# Nanobody Variants Against Elongation Factor 1-Beta

The target is elongation factor 1-beta from Candidatus Woesearchaeota archaeon, possibly a single domain of it: MGFAVVTLKVMPSSPDTNLEELEIKVKEEITKFAGDGETKTEIKPVAFGLNSLNIIFVMDETKGSPDPVAEIVDKFEEVNSAEISDVRRALG

The starting binder is a nanobody, and residues in both chains are numbered sequentially: QVQLVESGGGLVQPGRSLRLSCAASGYTLSLSFVAWYRQAPGKQRELVASIDVYKPPEYADSVKGRFTISRDNGKNTVYLQMNSLKPEDTAVYYCNVVLEDYWGQGTQVTVSS

Predicted starting complex, target first:
């Protein structure tokens, strides 16, 4: 029995991107994949005027790789890139 | 400043019960994914129980039916009720706020005849 703690790093396509609206869209995809659950959002500066959107979530270990979430989000019009930047696993 | 403080550990005879507490200050536990872990000497730390707001609690097979995780949001505290304790349950027990990766200092539980 176990879970994984996953960080999804999202680079918006523009400094003008509405990060609050993007966060909502990304969380919807996380919920489709991992179900309802707590998330933590961190906005981190990357360059002048540009911030990355980092969302941390928990998934059941049996769901395998979280990569599909990053692949879906990577295709958003307002997203330059999305990747899984960290995975920490806990097993019992 | 966030602190998690475990308490309730001790030395008990097999078959007895203990209730561990994880009290938080500087952070609200009510909607947090919280896990209890344990680590016995010479062994890897292992997940014991977890509690989420949206899903039923989960337990390691070795403790199912004997341990119960719960929370009291009024006291900002998560509990681990440990019944029918066995020598194999001897370990340091830690609570963890999973998404923030906050840990307490641990509380020692020793079960010996």
């Amino acid at each position: 029995m176990g879970f994984a703690v996953v960080t999804l790093k999202v680079m918006p396509s523009s400094p003008d991107t509405n990060l609050e609206e993007l966060e909502i869209k990304v969380k919807e995809e996380i919920t489709k994949f991992a179900g309802d659950g707590e998330t933590k959002t961190e906005i981190k500066p990357v360059a002048f005027g540009l911030n990355s959107l980092n969302i941390i979530f928990v998934m059941d270990e049996t769901k395998g790789s979280p990569d599909p979430v990053a692949e879906i989000v990577d295709k958003f019009e307002e997203v330059n890139s999305a990747e899984i930047s960290d995975v920490r696993r806990a097993l019992g | 400043q966030v602190q998690l403080v475990e308490s309730g550990g001790g030395l008990v005879q097999p078959g007895r019960s203990l209730r561990l507490s994880c009290a938080a200050s500087g952070y609200t536990l009510s909607l947090s994914f919280v896990a209890w872990y344990r680590q016995a000497p010479g062994k890897q730390r292992e997940l014991v129980a977890s509690i989420d707001v949206y899903k039923p609690p989960e337990y390691a097979d070795s403790v199912k039916g004997r341990f119960t995780i719960s929370r009291d949001n009024g006291k900002n505290t998560v509990y681990l009720q440990m019944n029918s304790l066995k020598p194999e349950d001897t370990a340091v027990y830690y609570c963890n706020v999973v998404l923030e990766d906050y840990w307490g200092q641990g509380t020692q539980v020793t079960v010996s005849s």

Structures and effects alike are computed from modelled interfaces; nothing here was measured at the bench.

## Y27N and L31Y

What happens when two neighbors in CDR1, the first binding loop, trade character? Y27 and L31 each only graze the target's E38. Y27N removes an aromatic ring, and L31Y adds one.

The pair is predicted to be strongly damaging, and the starting design remains the current lead. The model finds no placement it trusts, so there are no new contacts to read. Perhaps the larger Y31 crowds the loop, but the two mutations cannot be separated.

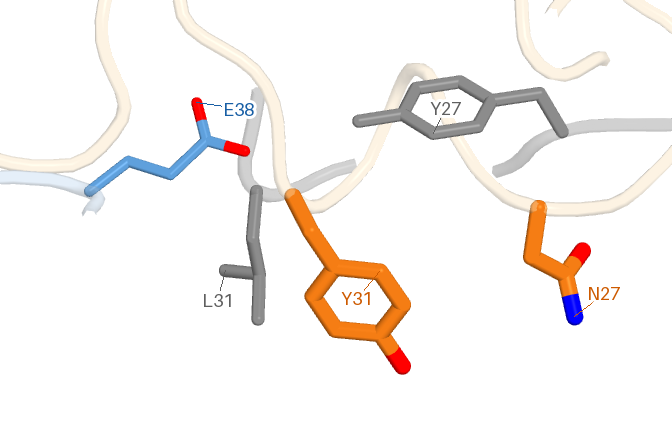
L31Y and Y27N (new side chains orange, old ones gray) laid onto the earlier design's pose, with the target's E38 in blue. Throughout, dashed lines are the polar contacts of just the one model drawn; only those that persist from model to model count as bonds in the text.

## F33L

Can a smaller greasy side chain do the work of a ring? F33, also in CDR1, rests against the target's F3 and V58, while its backbone hydrogen-bonds to E38. F33L keeps the oily character but drops the aromatic ring.

This variant outperforms the start in silico, and L33 is carried forward in the current lead. L33 keeps all three of those contacts, and Y54 now also reaches E38, though L99 loses its contact with K40. A likely reason is size: leucine may fit beside F3 and V58 with less crowding.

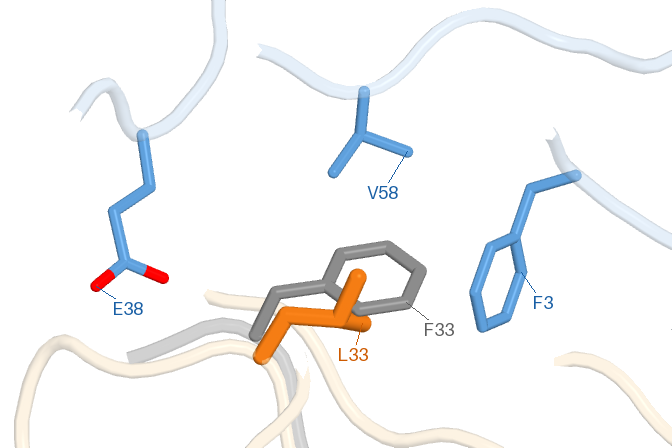
F33L beside the target's F3, E38 and V58.

## S32H and L33W

If L33 suits this spot, would a much larger ring suit it too? L33W tests that, while S32H swaps a small side chain that just brushes E38 for a bulkier one. L33 itself still touches F3 and V58 and holds E38 through its backbone.

The variant is predicted to bind far more weakly, and the current lead stands. No reliable pose emerges, so the lost contacts cannot be traced one by one. Two bulky replacements side by side may simply be too much for the space, though neither was tested alone.

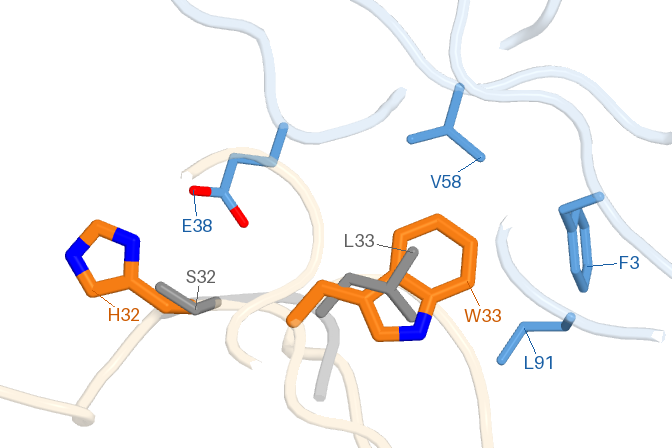
L33W and S32H near the target's F3, E38, V58 and L91.

## S50A and L99W

What does L99 do, and could tryptophan do it better? L99 sits in CDR3, against the target's E38, T39, F57 and V58. L99W enlarges it, while S50A trims a CDR2 serine that lightly touches M1 and F3.

In silico, this variant falls far behind the current lead, which is kept. The binder takes up a different pose: W99 now lies against R88, and A50 has no steady contact. The likely reason is that tryptophan is too large for the place L99 occupies, although S50A may contribute.

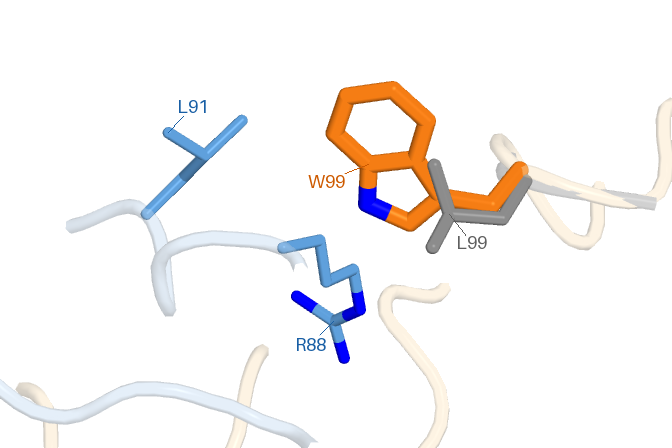
L99W near the target's R88 and L91, with the old binder laid onto the new pose.

## E100D and D101Q

How exact must the acids of CDR3 be? E100 forms a salt bridge with the target's K40, and D101 forms one with R88. E100D keeps the charge on a shorter side chain; D101Q removes the charge.

The pair is predicted to be severely damaging, so neither mutation is kept. D100 still pairs with K40 but now lies close to E38, another acid, while Q101 loses R88 and merely skims A90. D52 gains contacts with G37 and E38, yet that does not rescue the variant. Losing a charge opposite R88 is a plausible cause, with the shift toward E38 a possible second.

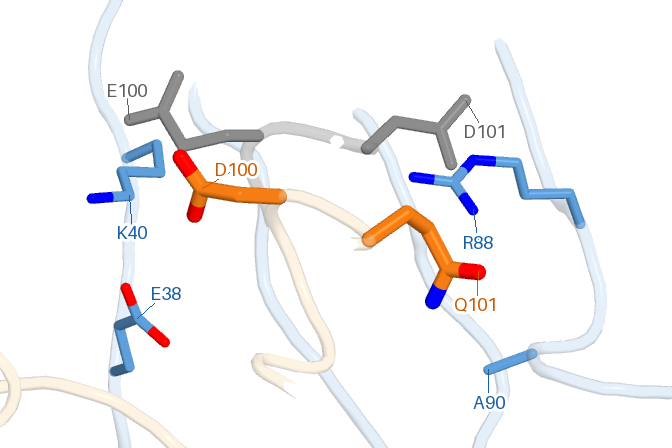
E100D and D101Q near the target's E38, K40, R88 and A90.

## S32N and D101N

Could a longer polar side chain at position 32 grip E38 more firmly? S32N offers one, paired with D101N, which makes the partner of R88 neutral.

This variant underperforms the current lead, and the lead does not change. N32 does gain a hydrogen bond to E38, but L33 loses F3 and its own backbone bond to E38, L99 loses V58, and N101 only grazes R88. The new bond seems to cost more than it brings, and the missing charge at 101 probably adds to that.

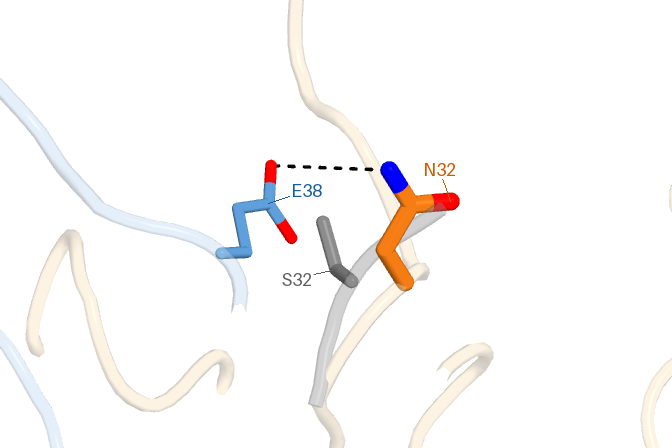
S32N beside the target's E38.

## S32A and S50G

Are the two small serines idle, given how lightly they touch the target? S32 brushes E38, and S50 brushes M1 and F3. S32A and S50G strip away their hydroxyls.

The variant is predicted to bind much more weakly, and both serines stay in the current lead. The pose shifts: A32 still skims E38, G50 now skims L91, L33 loses its backbone bond to E38, and L47 leaves F3. New hydrogen bonds from Y27 and L31 to E38 do not make up for this. Glycine is flexible, which may loosen CDR2, but the pair hides which change matters.

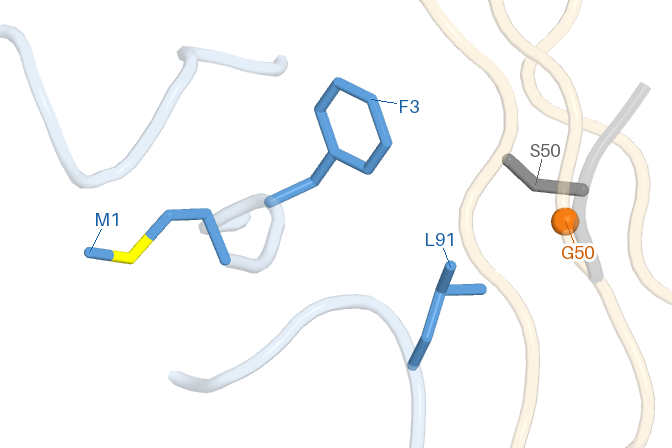
S50G near the target's M1, F3 and L91.

## Y54Q and D101Y

What if an aromatic ring leaves one loop and appears in another? Y54, in CDR2, covers the target's D36, G37 and E38. Y54Q replaces its ring with a polar chain, and D101Y puts a ring where an acid pairs with R88.

Computation places this variant far below the current lead, which continues unchanged. Q54 keeps only D36, and Y101 finds no steady contact. D52 and K55 gain hydrogen bonds to the backbone of E38 and A34, without rescuing the result. Both losses fit the outcome: less surface covered at 54, and no charge facing R88.

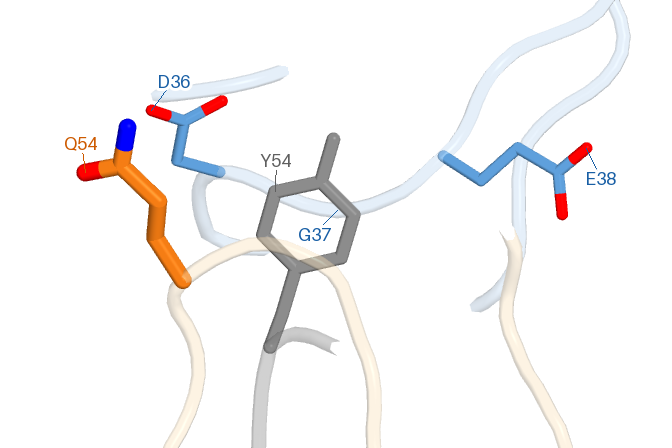
Y54Q near the target's D36, G37 and E38.

## Y27L and L99I

Does the shape of a greasy side chain matter if its size hardly changes? L99I moves the branch point closer to the backbone. Y27L removes a ring that only skims E38.

The pair is predicted to be tolerated, with essentially no change, so the current lead is retained. I99 touches E38, T39, K40, I56 and V58, and its backbone hydrogen-bonds to R88; L27 touches nothing steadily. Meanwhile L47 loses A90 and its backbone bond to L91. Gains and losses may roughly cancel.

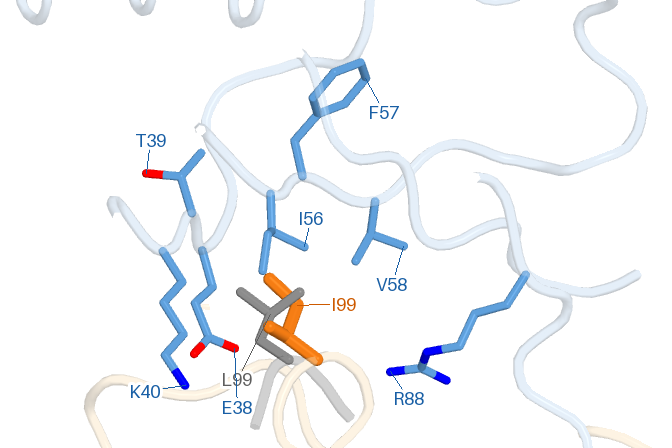
L99I among the target's E38, T39, K40, I56, F57, V58 and R88.

## D52E and D101N

Would a longer acid in CDR2 help? D52 has no steady contact in the current lead, and D52E extends it by one carbon. D101N again removes the charge facing R88.

This variant is predicted to be disadvantageous, and the lead holds. E52 only brushes D36 and G37, which is unsurprising for an acid near the acidic D36. N101 stays against R88 without the salt bridge. Y27 and S32 gain hydrogen bonds to E38, but these do not offset the loss.

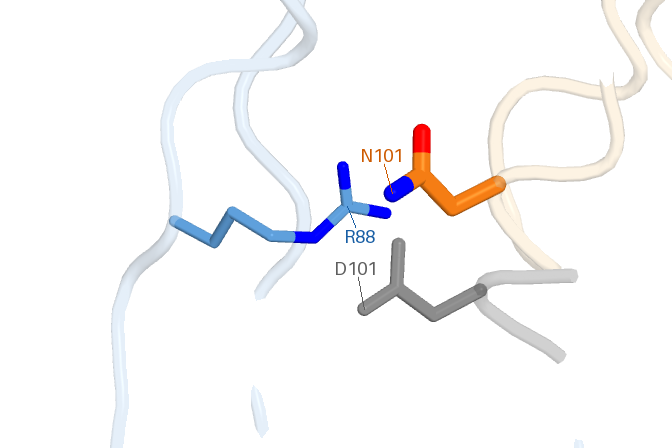
D101N beside the target's R88.

## L33I and D101E

Are conservative swaps safe? L33I keeps a greasy side chain of equal size against F3 and V58, and D101E keeps the negative charge that pairs with R88.

The variant does far worse in silico, and neither mutation is adopted. No dependable pose is found, and the contacts do not explain why. Side-chain shape and length may matter at these positions, but the pair leaves open which swap is at fault.

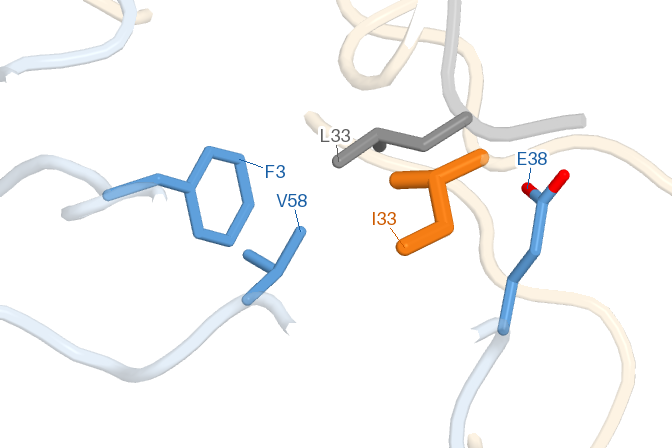
L33I near the target's F3, E38 and V58.

## Y54F and L99K

What does a positive charge do in L99's place, beside E38 but also beside F57 and V58? L99K asks that, while Y54F takes only the hydroxyl from the ring over D36, G37 and E38.

The pair is predicted to be highly damaging, leaving the current lead in place. The model offers no trustworthy pose. A charged lysine is a poor match for greasy F57 and V58 and sits near the target's own K40, a likely reason, though Y54F is not cleared.

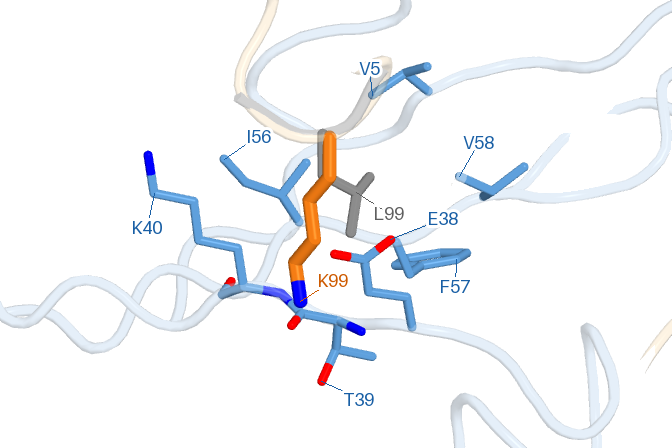
L99K laid onto the earlier design's pose, near the target's V5, E38, T39, K40, I56, F57 and V58.

## Y54F and L99V

Suppose position 99 stays greasy and only gets shorter: is Y54F then acceptable? L99V trims the side chain that meets E38, T39, F57 and V58, and Y54F again removes the hydroxyl.

Once more the variant is predicted to bind far more weakly, and the lead is untouched. No pose can be relied on. Valine may be too short to fill the space, or the missing tyrosine hydroxyl may matter in both variants; the results cannot decide.

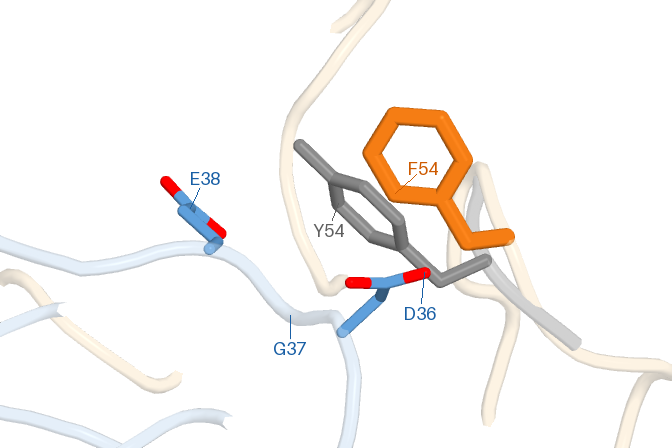
Y54F laid onto the earlier design's pose, near the target's D36, G37 and E38.

## D101N

What does D101N do alone? The swap keeps the side chain's size but gives up the negative charge that pairs with R88.

By itself it underperforms the current lead, so D101 stays. N101 still rests against R88, but the salt bridge is gone. Y27 gains a hydrogen bond to E38, while Y37 and L47 let go of A90 and L47 loses its backbone bond to L91. With leucine at 99, the lost charge is the simplest explanation.

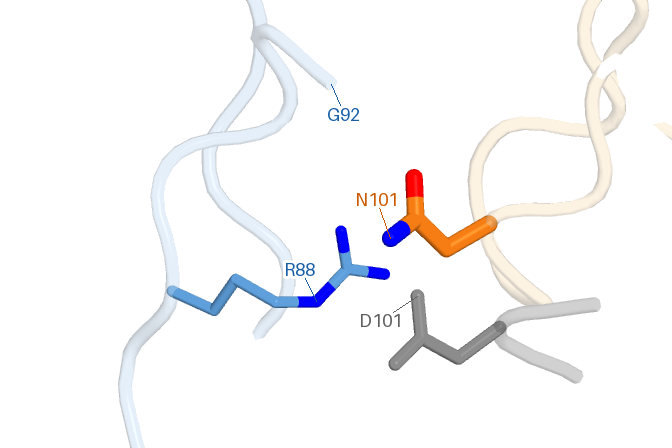
D101N near the target's R88 and G92.

## Y59L and L99Y

Can tyrosine succeed in L99's place? L99Y brings a ring with a polar tip. Y59L removes another ring, from a CDR2 residue that only grazes M1.

The variant is predicted to fare far worse, and the current lead remains. The binder settles in another pose, with Y99 against R88 rather than the surface L99 covered, and L59 without steady contact. Like tryptophan, tyrosine is probably too bulky here, though Y59L came along with it.

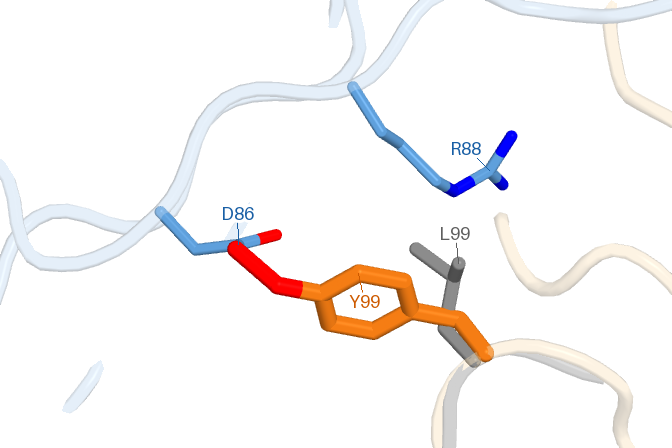
L99Y near the target's D86 and R88, with the old binder laid onto the new pose.

## L33F and L99R

Does arginine fare better at 99, with phenylalanine back at position 33? L99R adds a long, positive side chain, and L33F restores the ring of the starting design.

The pair is predicted to be severely damaging, and the lead keeps both leucines. In a changed pose, R99 pairs with the target's D86 but crowds R88, which carries the same charge, while F33 moves to L91. Repulsion from R88 and the loss of a greasy contact are the likely costs.

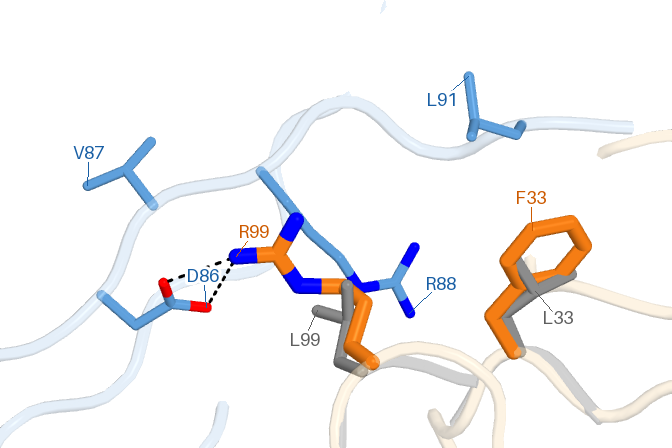
L99R and L33F near the target's D86, V87, R88 and L91, with the old binder laid onto the new pose.

## L99I and D101N

Two mutations return, now together: L99I, seen before beside Y27L, and D101N, seen alone. Do their effects simply add?

They do not: this variant outperforms the current lead, and I99 and N101 are both carried forward. I99 reaches E38, T39, K40, I56 and V58, with a backbone hydrogen bond to R88, and N101 now hydrogen-bonds to R88 as well as resting against it. L47 again loses A90 and L91, so that loss is not decisive. With I99 in place, the N101 hydrogen bond may compensate for the missing charge.

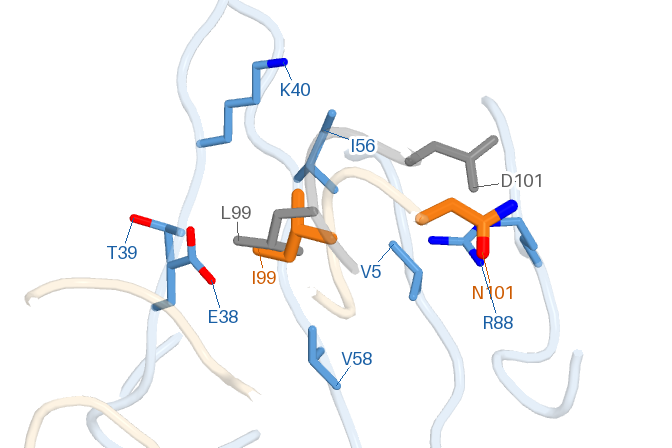
L99I and D101N near the target's V5, E38, T39, K40, I56, V58 and R88.

## L31N and V98T

Can the binder afford more polarity at its loops? L31, a greasy residue, only skims E38, and L31N makes it polar. V98 touches F3 and V58 and holds R88 through its backbone; V98T exchanges a methyl for a hydroxyl.

The pair is predicted to be advantageous, and N31 and T98 join the current lead. T98 gives up F3 but keeps V58 and the backbone bond to R88. N31 still just skims E38, while S32 gains a hydrogen bond to it. Polar side chains may suit these partly greasy, partly charged surroundings, but the credit cannot be divided.

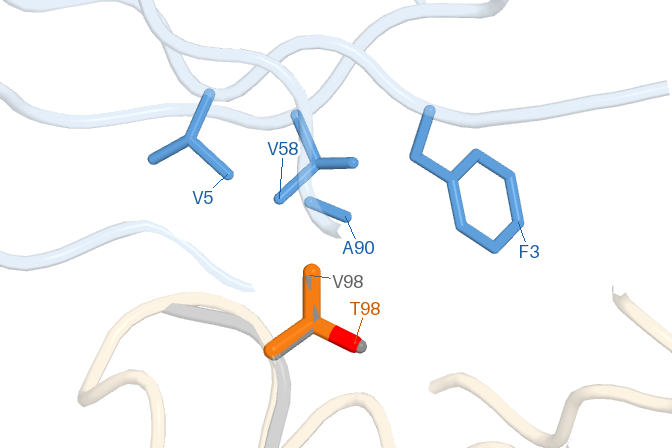
V98T near the target's F3, V5, V58 and A90.

## L33I and I99F

Would a ring at 99 work now that the surroundings have changed? I99F tries it, against E38, T39, K40, I56 and V58. L33I again moves the branch in the side chain that meets F3 and V58.

The variant is predicted to bind much more weakly, and the current lead is kept. No credible pose appears. Phenylalanine is probably too large at 99, as the other rings seemed to be, but L33I has now accompanied two failures and may share the blame.

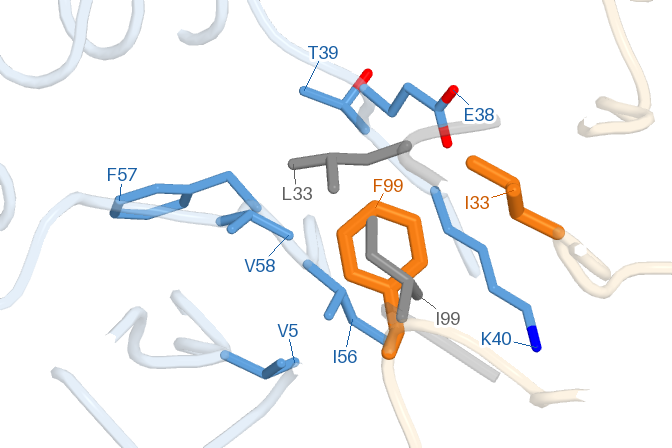
I99F and L33I near the target's V5, E38, T39, K40, I56, F57 and V58.

## The Overall Best Design

The best design carries L31N, F33L, V98T, L99I and D101N, and is predicted to outperform the start by a wide margin: QVQLVESGGGLVQPGRSLRLSCAASGYTLSNSLVAWYRQAPGKQRELVASIDVYKPPEYADSVKGRFTISRDNGKNTVYLQMNSLKPEDTAVYYCNVTIENYWGQGTQVTVSS

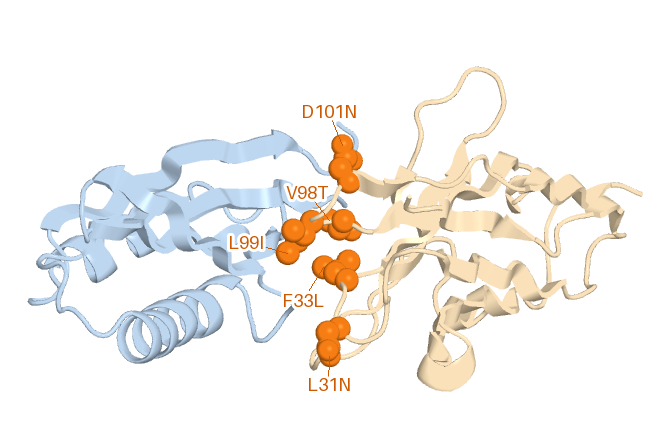
The whole final complex, target pale blue and binder pale orange, with the side chains that differ from the start as orange spheres.

## What This Target Wants From a Binder

The predictions favor a mid-sized greasy side chain at position 99, set among E38, T39, K40, I56 and V58. Isoleucine does well with N101; aromatic, charged and shorter replacements all fail, though always alongside another mutation. Position 33 favors leucine against F3 and V58. F33L is the clearest single gain, while tryptophan and isoleucine fail there only in pairs.

Facing the basic patch, E100 is best left as it is to pair with K40, since its one replacement, a shorter acid, came in a failed pair. Opposite R88, the right residue at 101 depends on its neighbor: aspartate is favored beside L99, asparagine beside I99.

Near the acidic E38, small and polar suits: S32 is best kept, and N31 is accepted together with T98. Y54 is worth keeping over D36, since each variant that changed it fails, and S50 is safer than alanine or glycine, again judging only from pairs.

What to avoid is bulk or charge at 99, bulk at 33, and positive charge near R88. The predictions also advise against judging a mutation by one setting, because D101N loses alone and gains with L99I.